The target is a Roadblock/LAMTOR2 domain-containing protein from Candidatus Lokiarchaeota.

Target sequence: MSDEQLRYLLQTIMDNIDGVRSAAIVSAEGLIVQAILEEGISDIKLAAMTATILSVSERVLVELKSGTLDVCILQGDEGNFCVMQASKELIVAVCLDIDARMDTAFIEMRKVSEQIKSIT

Starting nanobody, numbered sequentially rather than by an antibody scheme: EVQLVESGGGLVQPGGSLTLSCAASGSIYNLDLMAWYRQAPGKKRELVAGIWSDGFPVYMDSVKGRFTISRDNAKNSVYLQMNSLRAEDTAVYYCAAVDDDDYPRDYDYWGQGTLVTVSS

Backbone model:
């Protein structure tokens, strides 16, 4: 797997979803693997926020006997954050404008996640 | 610019304890996230724990229940209390910090690392 392939996949997210502010592939170890980020966004902050969301979300699913995490969506009044498990080792994270089409975003993130899964 | 200096690493027996410290100095606007990463020989650097300026912590699963992160905002310092140490905790531990100015950007900083060796 080359960094060029992962960056290409992120670029398709940026191109195919209206209202994407930032997109990243984060490792299970809590580091940015590839990213296309808004100016001023911290790699360390994004990785830590992704790890926090995964940790809490997985705990919730365990407590509620609801299986393993597939996707977590946070909808705020000024934007959205979506985290999707792509493989055992990689997570796709996307920051969206409030008016972004979440159905389109989910579809594109799923497509990219399946492609990551097929090459890992 | 901000400098991060770690201390407290050393040699310890399995089951033992160590406290790591990291102090930030320099031109600090607002330290928000402070975190510990580690890198064992032949492995990728990985997040261990992080703590936001309001005291909200995050821990990776491998260290939950054994490590405690804390911070002293007045001293611009973060601490990692490591208990019940195991051979797999042997690594160089790196401090990371995000200095979050008003706008337009966050700045990410890394320390030089401190070696923790857990000898069996």

All the structures and binding effects that follow are computed predictions, not laboratory measurements.

## Step 1: Asp106Ile

Weaker or stronger: the binder with Asp106Ile in CDR3? Neither, by prediction, so the starting design remains the running best.

Asp106 forms a salt bridge with target Lys45 and a backbone hydrogen bond with target Gly40. Isoleucine loses both but rests against the target's Gly40 and Ser42. Those polar links seem dispensable, or else new packing makes up for them.

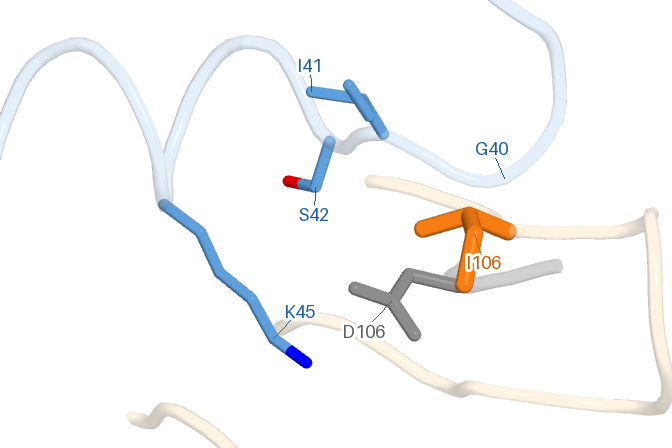
Asp106Ile, with the old side chain in gray, the new one in orange, and target Gly40, Ile41, Ser42 and Lys45 in blue. Only one of the repeated predictions is pictured each time, with dashes for its possible hydrogen bonds; the text counts only contacts that most of the models share.

## Step 2: Trp52Gln and Ala96Tyr

Before I order Trp52Gln in CDR2 with Ala96Tyr in CDR3, tell me: do they hurt binding? Yes, predicted binding suffers badly, and neither is kept.

Trp52 lies against target Lys45 and Met49, while Ala96 just grazes target Ile44. The variant cannot be placed reliably on the target. Losing a broad ring could be responsible, as could forcing tyrosine into an alanine's space.

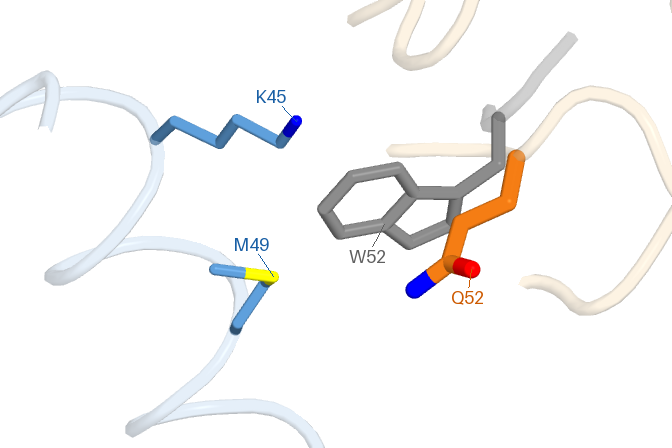
Trp52Gln, with target Lys45 and Met49.

## Step 3: Asp32Leu and Arg105Glu

What do Asp32Leu in CDR1 and Arg105Glu in CDR3 do to target engagement? Probably nothing, the prediction says, and the running best stands.

Leucine still touches target Lys45 but cannot keep the aspartate's salt bridge to it. Glu105 meets target Gly40, which arginine only brushed, and binder Tyr37 loses its hold on target Gly30 and Leu31. The salt bridge looks expendable, though the replacements may offset each other.

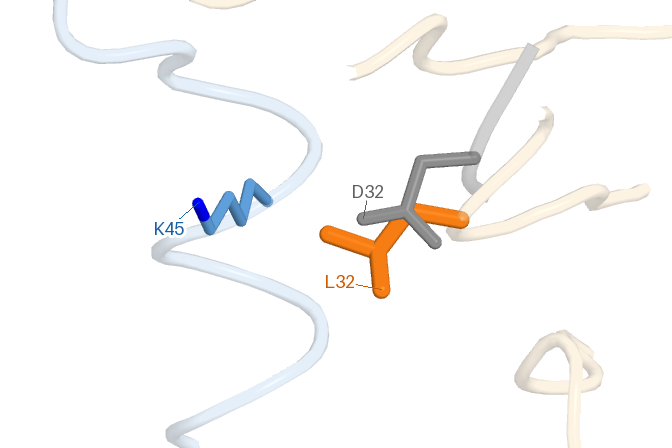
Asp32Leu, with target Lys45.

## Step 4: Trp52Leu

Is the binder weaker or stronger with Trp52Leu alone? Far weaker, as modelled, so tryptophan stays.

No dependable bound arrangement emerges. Leucine is hydrophobic too, so greasiness alone appears insufficient. Target Met49 and the hydrocarbon stem of target Lys45 may need the flat face of a ring.

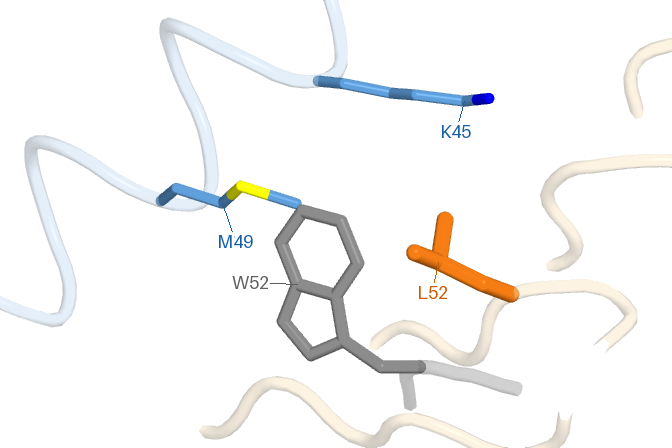
Trp52Leu, with target Lys45 and Met49.

## Step 5: Trp52Glu

Would ordering Trp52Glu cost us binding? Yes, the predicted loss is large, and the replacement is dropped.

A negative charge near target Lys45 sounds attractive, yet the complex can no longer be modelled with confidence. Glutamate presumably makes a poor substitute for an aromatic surface against the nonpolar target Met49.

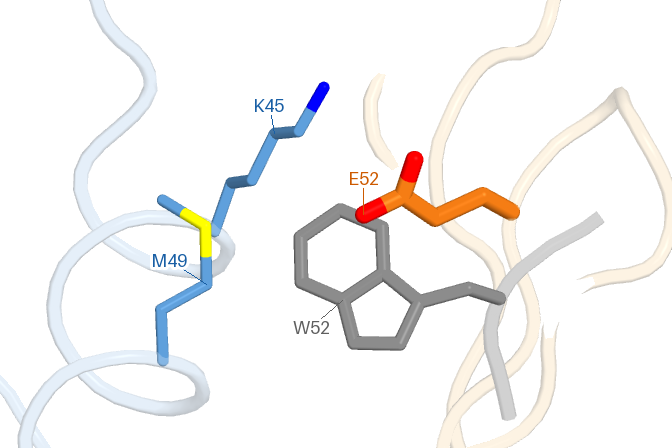
Trp52Glu, with target Lys45 and Met49.

## Step 6: Val98Arg

What follows for target engagement from Val98Arg in CDR3? Much weaker engagement is predicted, and valine stays.

Valine nestles among target Ser42, Ile44 and Lys45, whereas the arginine variant finds no convincing fit. A long, positive side chain probably crowds this spot and repels the target's lysine.

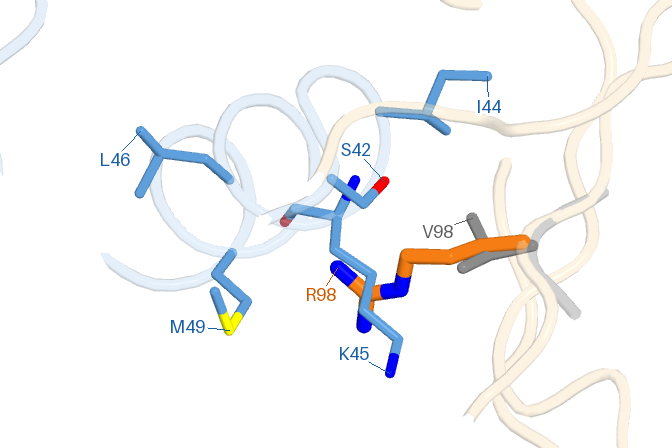
Val98Arg laid onto the earlier design's pose, with target Ser42, Ile44, Lys45, Leu46 and Met49.

## Step 7: Leu33Ile

Weaker or stronger: Leu33Ile in CDR1? Neither, in the computed comparison, so leucine remains.

Leucine sits against target Ile44 and Lys45. Isoleucine, branching nearer the backbone, only skims these and target Ala48. Binder Tyr37 loses a hydrogen bond to the target's backbone while binder Asp106 gains one, so small shifts may cancel.

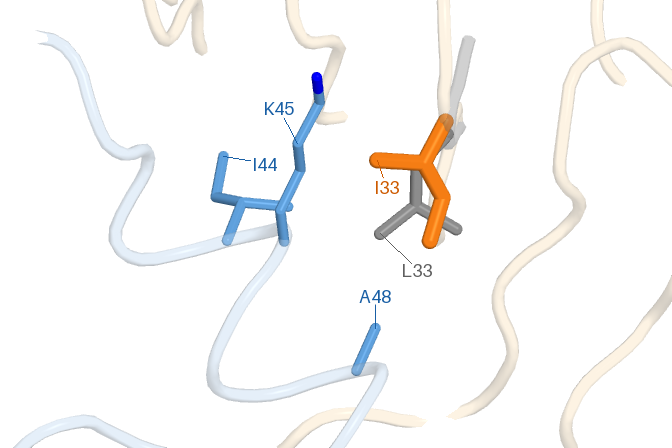
Leu33Ile, with target Ile44, Lys45 and Ala48.

## Step 8: Arg105His

Before Arg105His goes on the order sheet, does it hurt binding? No, it is predicted to be essentially neutral, and it is not carried forward.

Histidine trades arginine's faint contact with target Gly40 for a fuller one with target Glu39. Since glutamate is also tolerated in a pair, this CDR3 position seems fairly indifferent to charge.

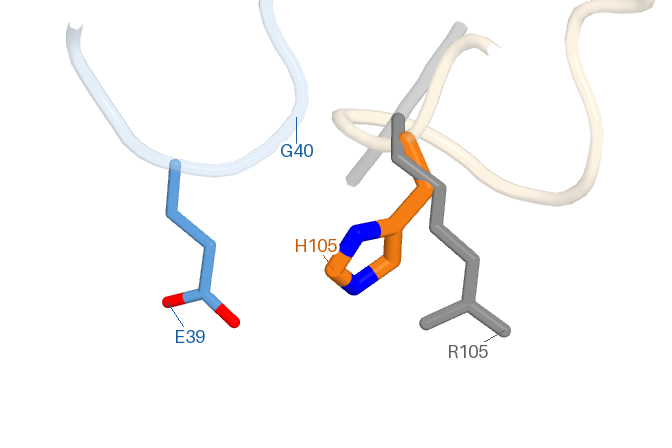
Arg105His, with target Glu39 and Gly40.

## Step 9: Val58Leu

Can you predict the consequence of Val58Leu in CDR2? Stronger engagement is expected, and this variant becomes the running best.

Both side chains lean on Thr52 in the target's helix, so the contacts alone do not explain the gain. Leucine's extra reach may let it fit more snugly against that surface.

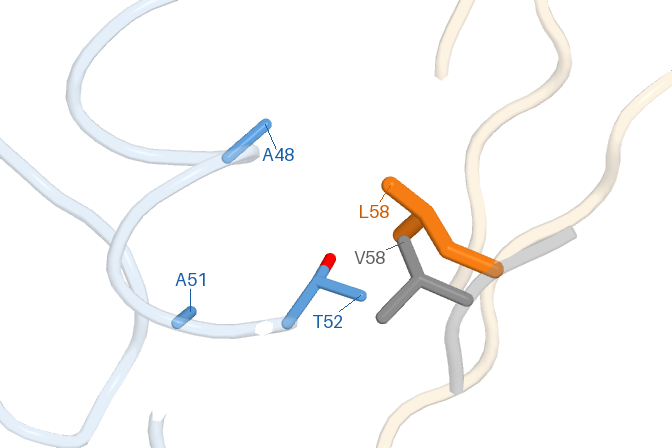
Val58Leu, with target Ala48, Ala51 and Thr52.

## Step 10: Asp32Gln and Asp108Lys

Weaker or stronger: the running best with Asp32Gln and, in CDR3, Asp108Lys? Much weaker by prediction, and both are discarded.

Asp108 hydrogen-bonds to target Ser42 and to the backbone of target Asp43 and Ile44, despite the like charge on Asp43. The variant has no trustworthy bound structure. Lysine might complement that charge but cannot accept hydrogen bonds. This is a plausible cause, although glutamine also removes a charge facing target Lys45.

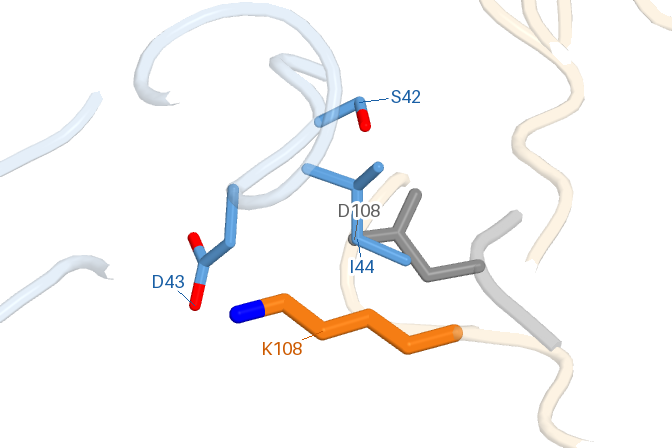
Asp108Lys laid onto the earlier design's pose, with target Ser42, Asp43 and Ile44.

## Step 11: Asp100Lys

Suppose I order Asp100Lys in CDR3: does binding suffer? Yes, severely in the prediction, so aspartate stays.

Asp100 makes a salt bridge with target Lys45, and with lysine there the binder's placement becomes uncertain. The reversal probably turns attraction into repulsion, a harsher change than simply removing a charge.

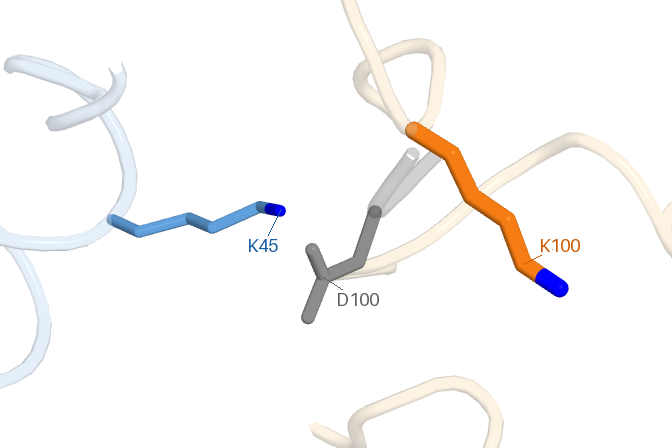
Asp100Lys, with target Lys45.

## Step 12: Pro104Gly and Asp106Ala

How does engagement respond to Pro104Gly with Asp106Ala, both in CDR3? It is predicted to strengthen, and both join Leu58 in the running best.

Proline has no lasting contact with the target, and glycine only brushes target Gly40. Alanine stays against target Ser42 but gives up the hydrogen bond to Gly40 and the salt bridge to Lys45. Elsewhere, binder Trp110 reaches target Leu31, while binder Met60 and Arg105 lose contacts. A more flexible, less bulky loop may settle better, but neither replacement can claim the credit alone.

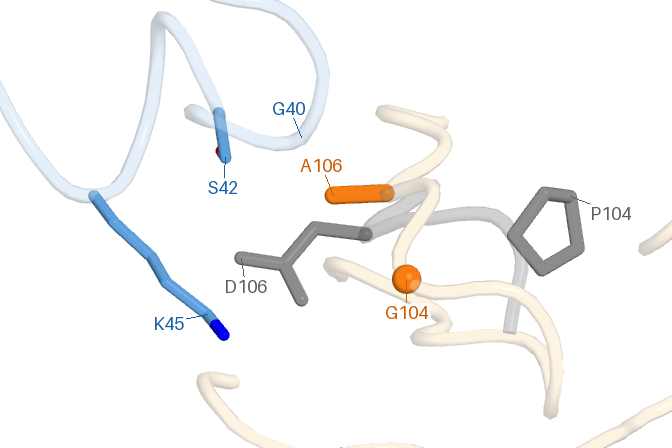
Pro104Gly and Asp106Ala, with target Gly40, Ser42 and Lys45.

## Step 13: Leu58Asn and Gly104Gln

Stronger or weaker with Leu58Asn and Gly104Gln? Weaker, as computed, so the running best is unchanged.

Asparagine exchanges leucine's nonpolar contact with target Thr52 for a hydrogen bond, while glutamine, like glycine, hardly reaches target Gly40. The new bond may not repay the cost of stripping water from asparagine, or the loop may miss glycine's flexibility.

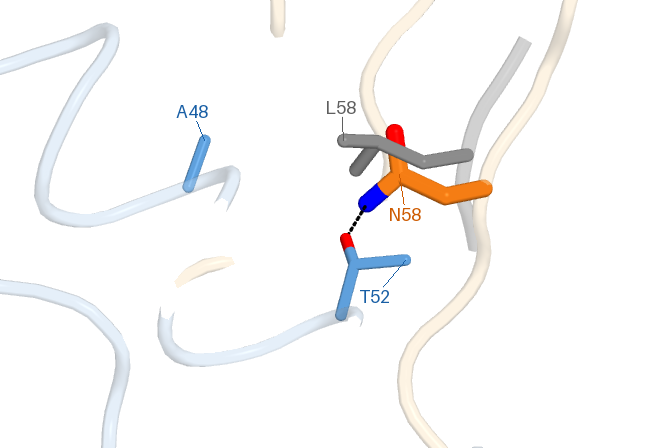
Leu58Asn, with target Ala48 and Thr52.

## Step 14: Leu58Ile and Asp108Tyr

Before I order Leu58Ile with Asp108Tyr, will they hurt? Yes, modelled binding falls sharply, and neither is kept.

Isoleucine touches target Ala48 as well as Thr52. Tyrosine lies along target Ser42, Asp43 and Ile44, keeping the hydrogen bond to the Asp43 backbone but losing those to its neighbours. Binder Val98 also parts from target Ser42, and binder Trp110 from target Ile44. Disruption by the bulky ring seems the likelier cause, though it is not tested alone.

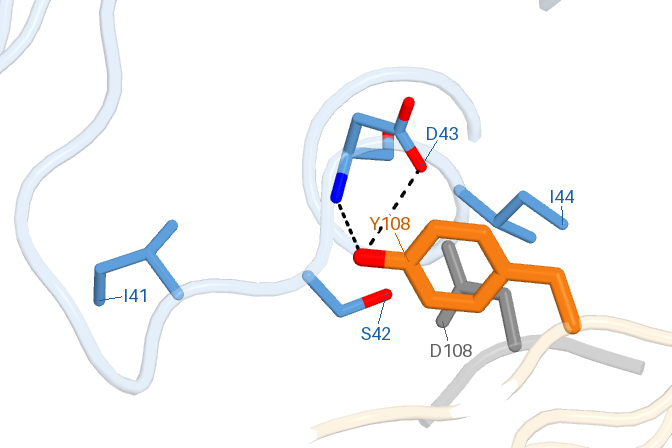
Asp108Tyr, with target Ile41, Ser42, Asp43 and Ile44.

## Step 15: Trp52Phe

What do you expect Trp52Phe to do to engagement? The prediction is stronger engagement, and phenylalanine enters the running best.

By this step tryptophan rests only on target Met49. Phenylalanine keeps that contact, and binder Met60 regains target Ala51. Set beside leucine and glutamate, this suggests that the position needs an aromatic ring, a good partner for methionine's sulfur, and that the smaller ring fits more easily.

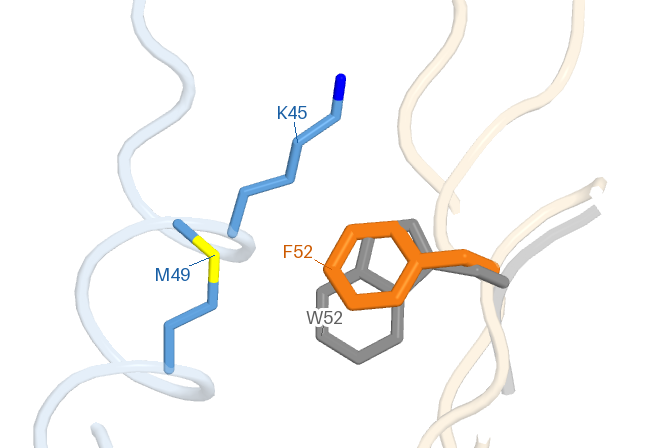
Trp52Phe, with target Lys45 and Met49.

## Step 16: Asp102Pro

Weaker or stronger: the binder with Asp102Pro in CDR3? Neither, as modelled, so aspartate remains.

Neither side chain stays in touch with the target, which may be why losing a charge and stiffening the backbone matter so little here.

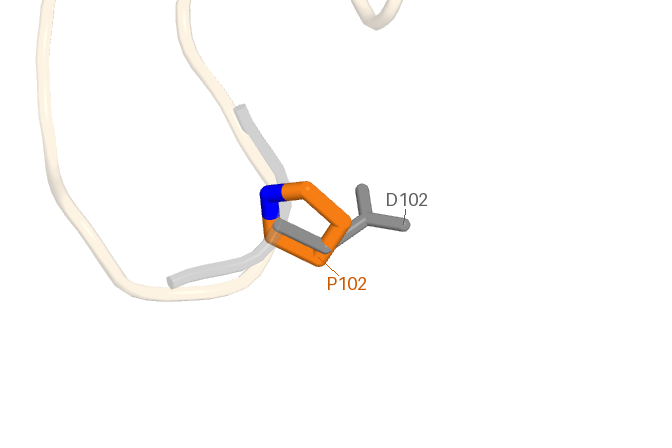
Asp102Pro, with no target residue near enough to be drawn.

## Step 17: Asp32Tyr and Ala97Tyr

If I order Asp32Tyr in CDR1 with Ala97Tyr in CDR3, does binding suffer? Yes, the predicted drop is large, and both are set aside.

Asp32 pairs with target Lys45, and Ala97 lightly touches target Ile44. With the tyrosines, no reliable complex is found. Since the salt bridge is lost harmlessly in step 3, crowding is a reasonable guess, but either ring could be responsible.

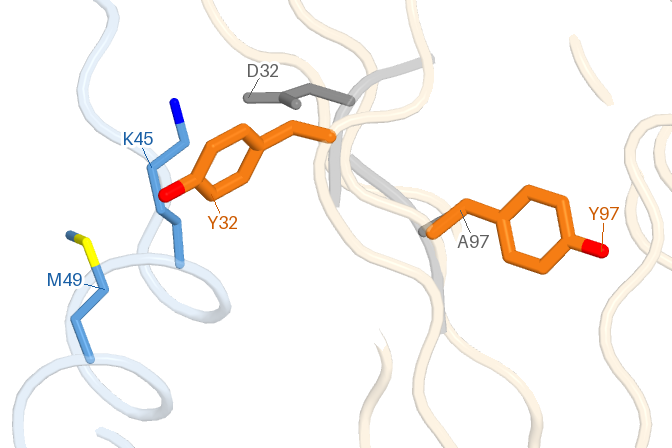
Asp32Tyr and Ala97Tyr, with target Lys45 and Met49.

## What the target wants

The best design overall comes from step 15 and carries Trp52Phe, Val58Leu, Pro104Gly and Asp106Ala. It is predicted to bind far better than the start, with a confidently modelled interface.

Final sequence: EVQLVESGGGLVQPGGSLTLSCAASGSIYNLDLMAWYRQAPGKKRELVAGIFSDGFPLYMDSVKGRFTISRDNAKNSVYLQMNSLRAEDTAVYYCAAVDDDDYGRAYDYWGQGTLVTVSS

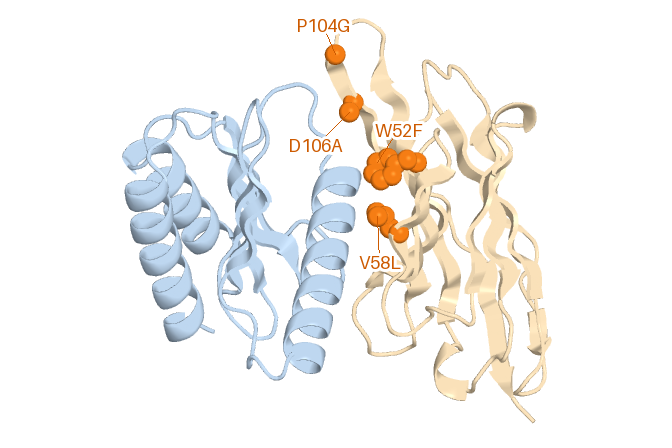
The final complex, with the target pale blue, the binder pale orange, and side chains that differ from the start as orange spheres.

So what do the predictions favor? Along the target's helix, they favor nonpolar side chains of a fitting size: an aromatic ring at binder position 52 against Met49, with phenylalanine the best tried, and leucine at binder position 58 against Ala48 and Thr52. Binder Leu33, Ala96, Val98 and Trp110 gather around target Ile44. The framework's Tyr37 and Leu47 hydrogen-bond to the target loop at Gly30 and Glu29, though no replacement tests them.

Among the binder's polar residues, the predictions favor Asp100 facing target Lys45 and, on evidence from paired replacements, Asp108 bonding to target Ser42 and the adjoining backbone. The salt bridges from binder positions 32 and 106 appear optional, and small residues at 104 and 106 do well together.

They disfavor positive charge at binder positions 98 and 100 and loss of the ring at 52. Less certainly, because these changes come in pairs, they also argue against a polar residue at 58 and bulky ones at 96, 97 or 108.